Scientist: An arginine stands out here, on a strand of the target with a second arginine next door. The protein is the tol-pal system-associated acyl-CoA thioesterase from Terasakiella, and the binder is an 84-residue minibinder.

Target: MTEGRMDGETFIFPIRIYYEDTDSGEIVYYANYLKFAERARTEFLRHFNIKQSELLENDRIAFAVRRAEADYRKPAKLDDLLHVHTRLSKLGGASLEMEQVIKRDEETLVSVKVKVACIHLEGRPVPIPTAVRNVFNDMLGKKDGK

Starting binder: GLAEQRDYVRRLIALQDEIDEVGEAGDDDERHNELVREFVALAEEFKSKYPDNVIILYFPNGTVTVYVMVDGTLYEFVVRFYNQ

Predicted complex (target, then binder):
């Protein structure tokens, strides 16, 4: 199974480590985990039929990272199968925060906290579209009254 | 040292949060850009003192991405000048 799945409020997405992922640049190497986390967030949205390419083309909006914090505990190695566990931790009007944990089996390798903004192509924040907000509200179990 | 590096990170986070607050309010592009300039200046100061810990990337559309490594944690910050 190469597609992600929900387990409770957590989305779990598999990523295999390929040779290209182990490039030697120190700071660039660490940044690859942020790419894995980003891929998992994309697949999370896709799981709920939210395609970022359609949001961009049809609505002229994008989800863009404002800040990410990655705590590196242990490295991944060539041929490792990782699972990125993603959960929504905060939902704002034009932004959201997620907590992501990259695991090898039961072992935590990297923890990521990310803040993402919903933006118009000119770069300004805009409200999260209703369809997307509804998905996130259901996951948080909150009663928004909207 | 490590304490000073953590202080730089704390100050960068605070500026990023302030930039986001001004942007969400939607009311002052010049104030937004002023805060972005302060953020970039702080990041450059950090880099000048700890060049191995900071990478700053400038993009033509006014986006500035800053990577910081402190005590095993990688921070990525993305800010953008308006009206570039």
């Amino acid at each position: 199974m190469t597609e992600g799945r929900m387990d409770g409020e957590t989305f779990i997405f598999p990523i295999r480590i390929y040779y290209e992922d182990t490039d030697s640049g120190e700071i660039v190497y660490y940044a690859n985990y942020l790419k894995f986390a980003e891929r998992a967030r994309t697949e999370f949205l896709r799981h709920f039929n939210i395609k970022q390419s359609e949001l961009l083309e049809n609505d002229r909006i994008a989800f863009a990272v404002r800040r990410a914090e990655a705590d590196y505990r242990k490295p991944a190695k060539l041929d490792d199968l990782l699972h990125v566990h993603t959960r929504l931790s905060k939902l704002g009007g034009a932004s959201l925060e997620m907590e992501q944990v990259i695991k090898r089996d039961e072992e935590t390798l990297v923890s990521v906290k990310v803040k993402v903004a919903c933006i118009h192509l000119e770069g300004r924040p805009v409200p999260i579209p209703t369809a997307v907000r509804n998905v996130f509200n259901d996951m948080l179990g909150k009663k928004d009254g909207k | 040292g490590l304490a000073e590096q953590r202080d730089y990170v704390r100050r960068l986070i605070a500026l990023q949060d302030e930039i986001d607050e001004v942007g969400e309010a939607g009311d002052d592009d010049e104030r937004h850009n002023e805060l972005v300039r302060e953020f970039v200046a702080l990041a450059e100061e950090f880099k000048s003192k700890y060049p191995d810990n900071v990478i700053i990337l400038y993009f033509p559309n006014g986006t500035v991405t800053v990577y910081v490594m402190v005590d095993g944690t990688l921070y990525e910050f993305v800010v953008r000048f308006y009206n570039q």

How do they meet?

Colleague: That arginine is the target's R66. The binder's third strand pairs with the target's backbone at R66, A68 and A70, while its first helix faces the target's R66, R67 and K115. Every structure and outcome here comes from computation, not measurement. Each mutant is compared with the parent, the best design so far.

Scientist: Take D17Q with E76R. Binder D17 forms salt bridges with target R67 and K115, while E76 rests on target L34 and pairs with the A68 backbone. How does affinity compare?

Colleague: The predicted affinity is far lower. Q17 only grazes target K115, and R76 keeps the backbone bond but leaves L34. Both mutations make the binder more positive against a basic site, a plausible cause, though their effects can't be separated.

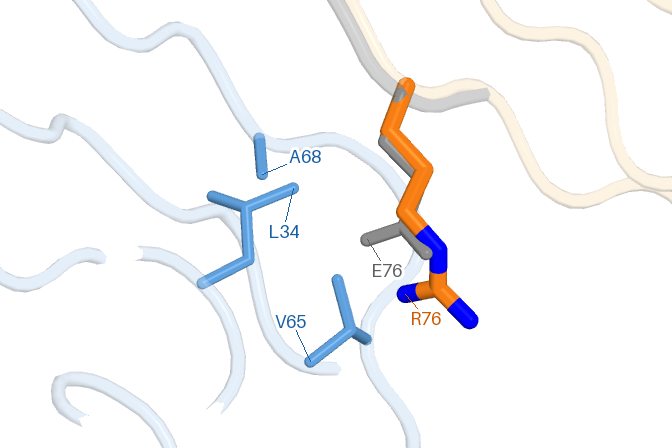
E76R near target L34, V65 and A68, with the old side chain gray, the new one orange and target residues blue. The close-ups each come from a single predicted structure, whose polar contacts are dashed; the text follows the consensus of the predictions, so the two can differ.

Scientist: Binder V78 makes a backbone hydrogen bond with target R66. Is V78L better, worse or a tie?

Colleague: Worse, as modelled. The bond survives, so the contacts don't explain it. Valine's branching near the backbone may simply suit a strand better.

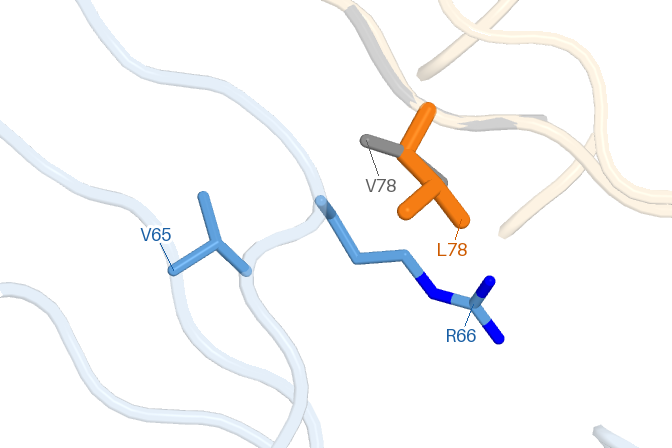
V78L beside target V65 and R66.

Scientist: What about M69E with Y82F? Binder M69 lies against target I27, Y30 and Y72, and Y82 against R124. Is this the better binder?

Colleague: Yes, predicted better, and it becomes the parent. The binder's new E69 has no steady target contact, while F82 stays on target R124. Binder V78 now packs against R66, and R80 hydrogen-bonds to the target's E122 backbone. Either mutation could be responsible, but the methionine's contacts appear dispensable.

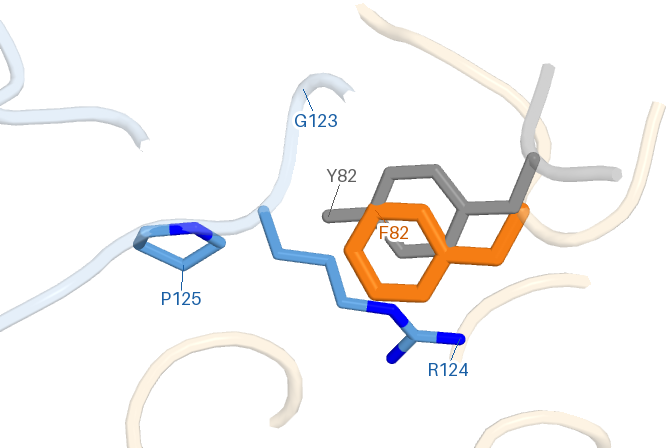
Y82F with target G123, R124 and P125.

Scientist: In this parent, Q16 hydrogen-bonds to target R67 and the R66 backbone, E24 touches target A94, and Y75 touches target E69. Do Q16R, E24S and Y75F together strengthen, weaken or preserve binding?

Colleague: They weaken it greatly, by this estimate. The mutant has no reliable docked position, so its contacts can't be read. Adding an arginine opposite two target arginines while removing an acid may be the trouble.

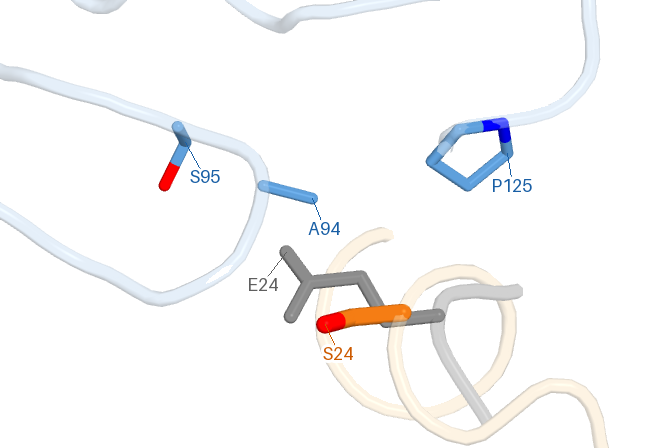
E24S, laid onto the parent's pose, near target A94, S95 and P125.

Scientist: Binder I13 leans on target R67, and T73 on target E69. What is the net effect of I13E with T73H?

Colleague: A predicted net loss. H73 shifts to target D71. E13 still touches R67 and adds a hydrogen bond through its own backbone, but it sits near the target's E69, where like charges may repel.

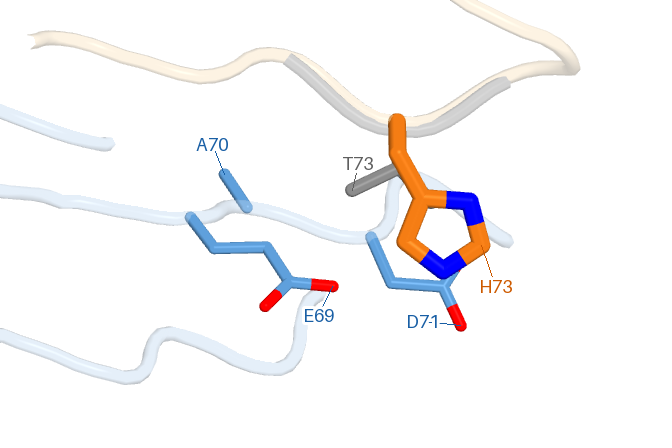
T73H beside target E69, A70 and D71.

Scientist: Binder E76 now makes just its backbone bond with target A68. Does E76N improve binding, or is it a liability?

Colleague: Neither; it's predicted to be neutral, and the parent stays. N76 keeps the bond, and binder Q16 and F82 gain contact with target R66 and P125, respectively. The charge at 76 seems unnecessary.

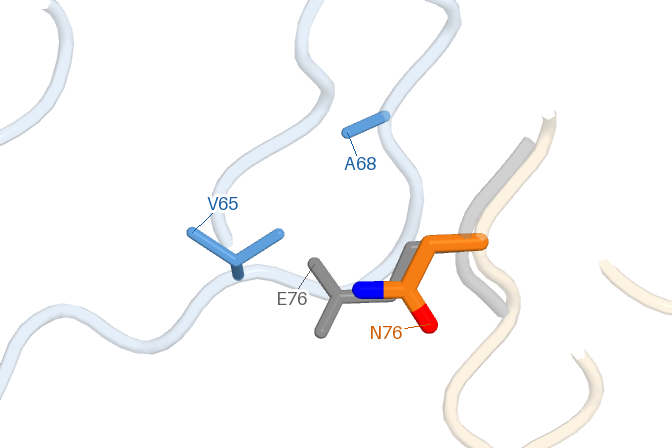
E76N near target V65 and A68.

Scientist: Consider I13V, L74F and Y75F. Binder I13 touches target R67, L74 pairs with the A70 backbone and touches target Y72, and Y75 touches target E69. Where does affinity land?

Colleague: It is expected to be comparable, so these aren't kept. All those contacts persist, suggesting that these positions tolerate conservative swaps, at least in combination.

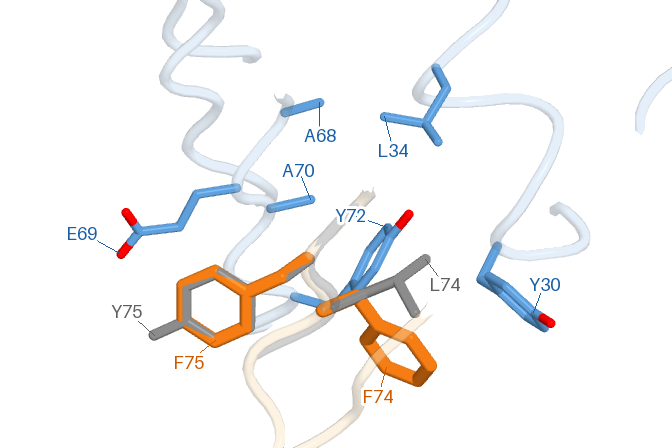
L74F and Y75F with target Y30, L34, A68, E69, A70 and Y72.

Scientist: How would you tag E24L with F77I and N83T? Binder E24 sits on target A94, F77 sits on R67, and N83 brushes R124.

Colleague: Worse, in the prediction. L24 spreads over target G93, A94, V126 and P127, I77 stays on R67, and T83 has no lasting contact. Binder R80 also loses its bond to target E122. The wider packing may not repay the loss of an acid and an aromatic ring near the target's arginines.

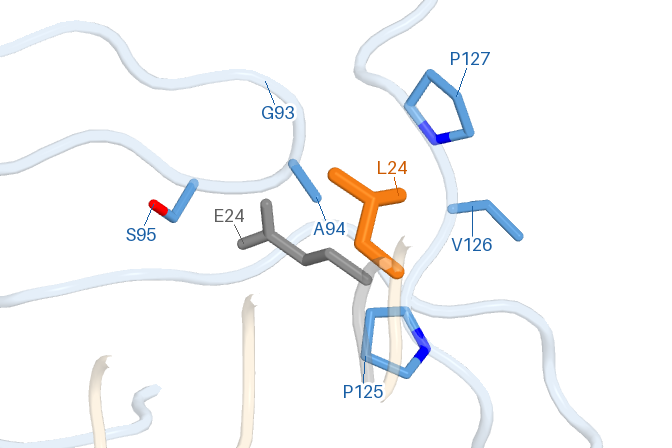
E24L against target G93, A94, S95, P125, V126 and P127.

Scientist: Binder E76 still offers only its backbone bond to target A68. Does E76L make a better binder?

Colleague: Yes, predicted better, and it is the new parent. L76 keeps the bond and also packs against A68. Since asparagine removed the same charge without benefit, the gain probably comes from a nonpolar side chain covering a nonpolar spot.

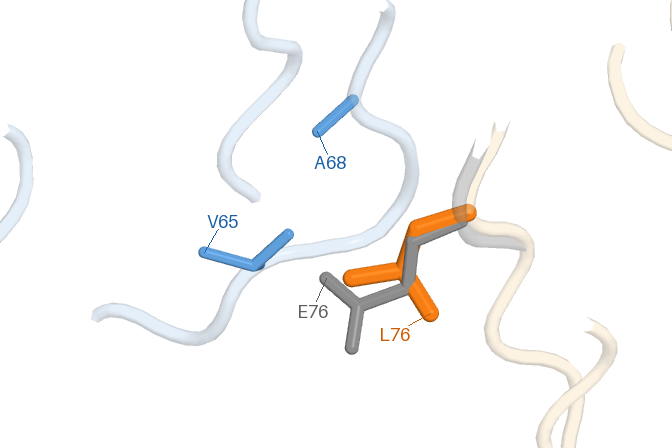
E76L beside target V65 and A68.

Scientist: Binder D17 bridges to target R67 and K115, and Y75 lies on target E69. What is your estimate for D17T with Y75R?

Colleague: Binding weakens sharply, by this estimate. R75 gains a salt bridge with target E69, but T17 loses both of its own and hardly reaches R67. The aspartate's bridges may be worth much more than the new one.

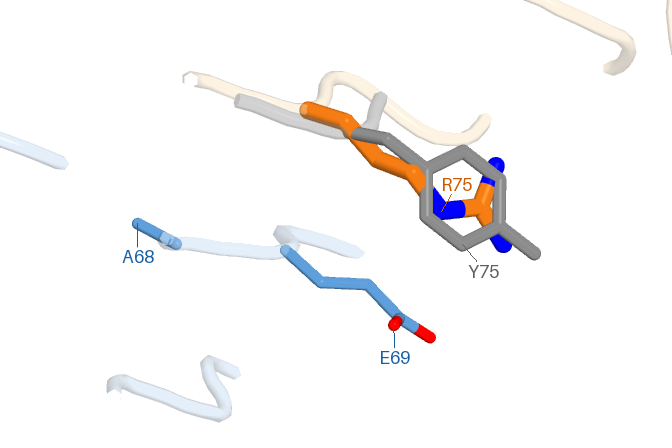
Y75R with target A68 and E69.

Scientist: And the net effect of D17P, D20N and G72S? Binder D17 has those two bridges, D20 packs on target R66 and bridges to R66 and K115, and G72 skims target A70, D71 and Y72.

Colleague: A net loss in computed binding. S72 hydrogen-bonds to target D71 and the Y72 backbone, but neither P17 nor N20 holds a target contact. Both acids are gone, and proline may also disturb the helix.

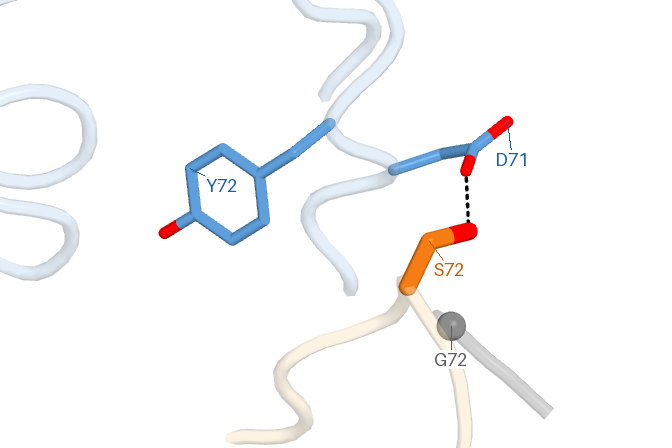
G72S beside target D71 and Y72.

Scientist: Binder L2 has no steady target contact, I13 rests on target R67, and L76 pairs with and packs on A68. Is L2E with I13T and L76Q an improvement or a liability?

Colleague: A predicted liability. E2 stays clear of the target, and T13 and Q76 keep the old contacts, but binder D17 loses its bridge to target K115. Polar side chains may serve those two packing spots less well, though neither mutation is isolated here.

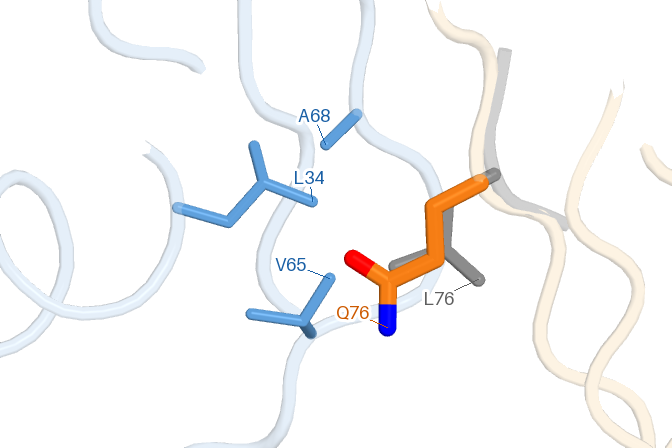
L76Q near target L34, V65 and A68.

Scientist: Binder Q16 packs on target R66 and hydrogen-bonds to its backbone and to R67. E24 touches target A94 and P125. How does affinity compare with Q16Y and E24F?

Colleague: It is much lower, as modelled. Y16 hydrogen-bonds to R66 and packs on both arginines, and F24 keeps the same neighbors. However, the hydrogen bond to R67 goes, as does binder D17's bridge to target K115. The rings may unsettle this polar network, and another acid is lost.

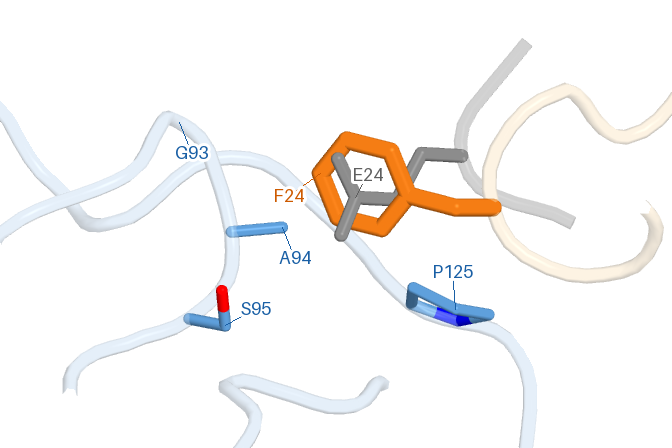
E24F with target G93, A94, S95 and P125.

Scientist: I13D alone changes the binder residue resting on target R67. Better, worse or a tie?

Colleague: Predicted worse. D13 forms a salt bridge with R67, but binder Q16 loses both hydrogen bonds and D17 loses target K115. Nonpolar packing at 13 probably helps position these neighbors, which fits valine being tolerated while the mutants with glutamate or threonine fall behind.

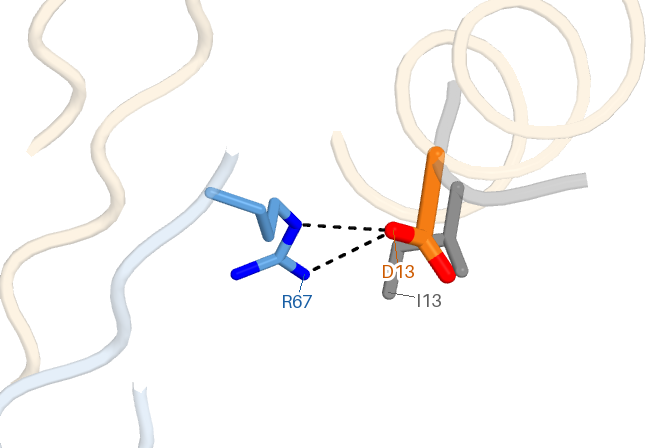
I13D beside target R67.

Scientist: Is D17P with F82W a better binder? D17 bridges to target R67 and K115, and F82 lies against target R124 and P125.

Colleague: No, predicted worse. W82 keeps that packing and adds a hydrogen bond to the target's G123 backbone. P17 trades its bridges for a backbone hydrogen bond to target R66. Binder I19 comes into contact while D20 loses its R66 bridge, suggesting that the helix shifts. The tryptophan's own effect is unresolved.

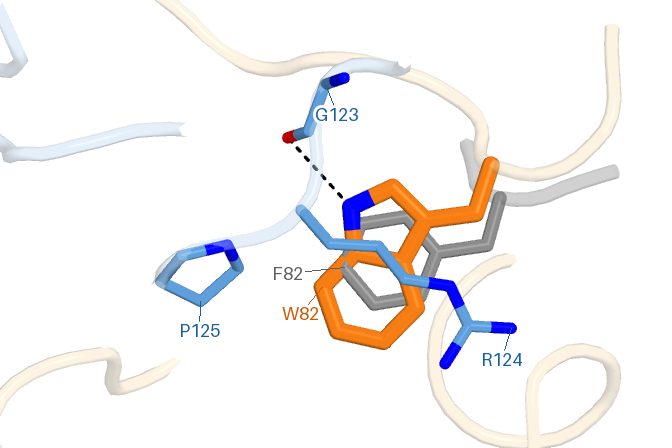
F82W with target G123, R124 and P125.

Scientist: Binder D20 packs on target R66 and bridges to R66 and K115, while binder L57 and Y67 have no steady target contact. Do D20Y, L57E and Y67L strengthen, weaken or preserve binding?

Colleague: They strengthen it, by this estimate, and all three are kept. Y20 gives up the bridges but packs against target R66, A117 and P125, and binder E24 now bridges to R66. The ring plausibly covers a nonpolar patch while another acid meets the charge. E57 and L67 remain off the interface but could contribute indirectly.

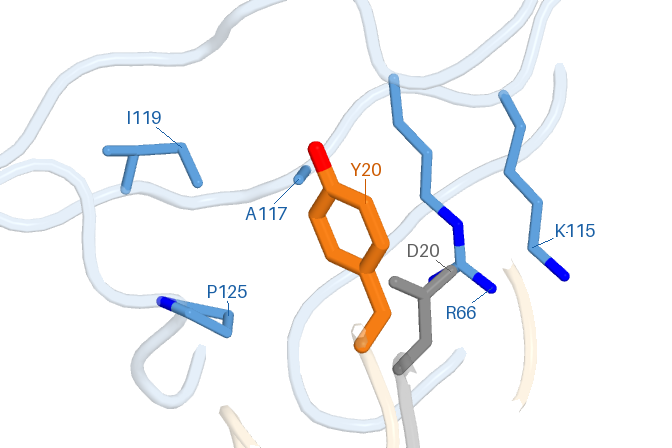
D20Y among target R66, K115, A117, I119 and P125.

Scientist: Which design comes out best overall?

Colleague: That one, carrying D20Y, L57E, Y67L, M69E, E76L and Y82F. It is predicted to bind far better than the starting design, with a confidently modelled interface.

Final binder: GLAEQRDYVRRLIALQDEIYEVGEAGDDDERHNELVREFVALAEEFKSKYPDNVIIEYFPNGTVTVLVEVDGTLYLFVVRFFNQ

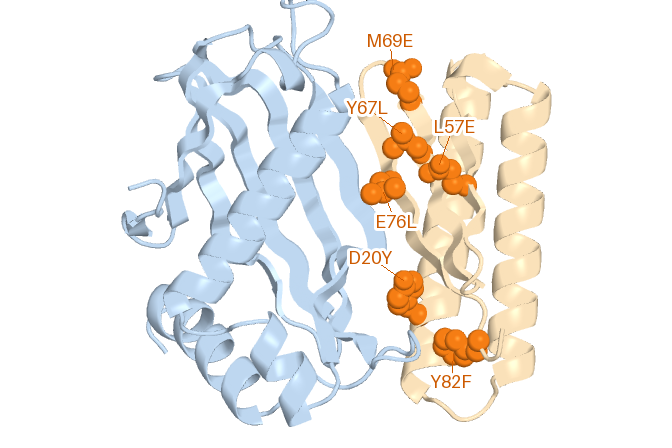
The final complex, with the target pale blue, the binder pale orange and side chains that differ from the start as orange spheres.

Scientist: So what does this target want from a binder?

Colleague: The predictions favor a strand whose residues 74, 76 and 78 pair with the target's A70, A68 and R66 backbone, with leucine at 76 and valine at 78. On the helix, they favor a nonpolar residue at 13, glutamine at 16, and acids at 17 and 24 facing the target's arginines. Tyrosine at 20 appears to suit the patch at target A117 and P125. Binder F77 covers target R67, while F82 and D29 meet target R124.

The predictions argue against added positive charge near the basic cluster, polar residues at 13 and proline in the helix. Every mutant that replaces binder Q16, D17 or E24 fares worse, though always alongside other mutations. An extra salt bridge or hydrogen bond seems a poor trade when it disrupts the network around target R66 and R67.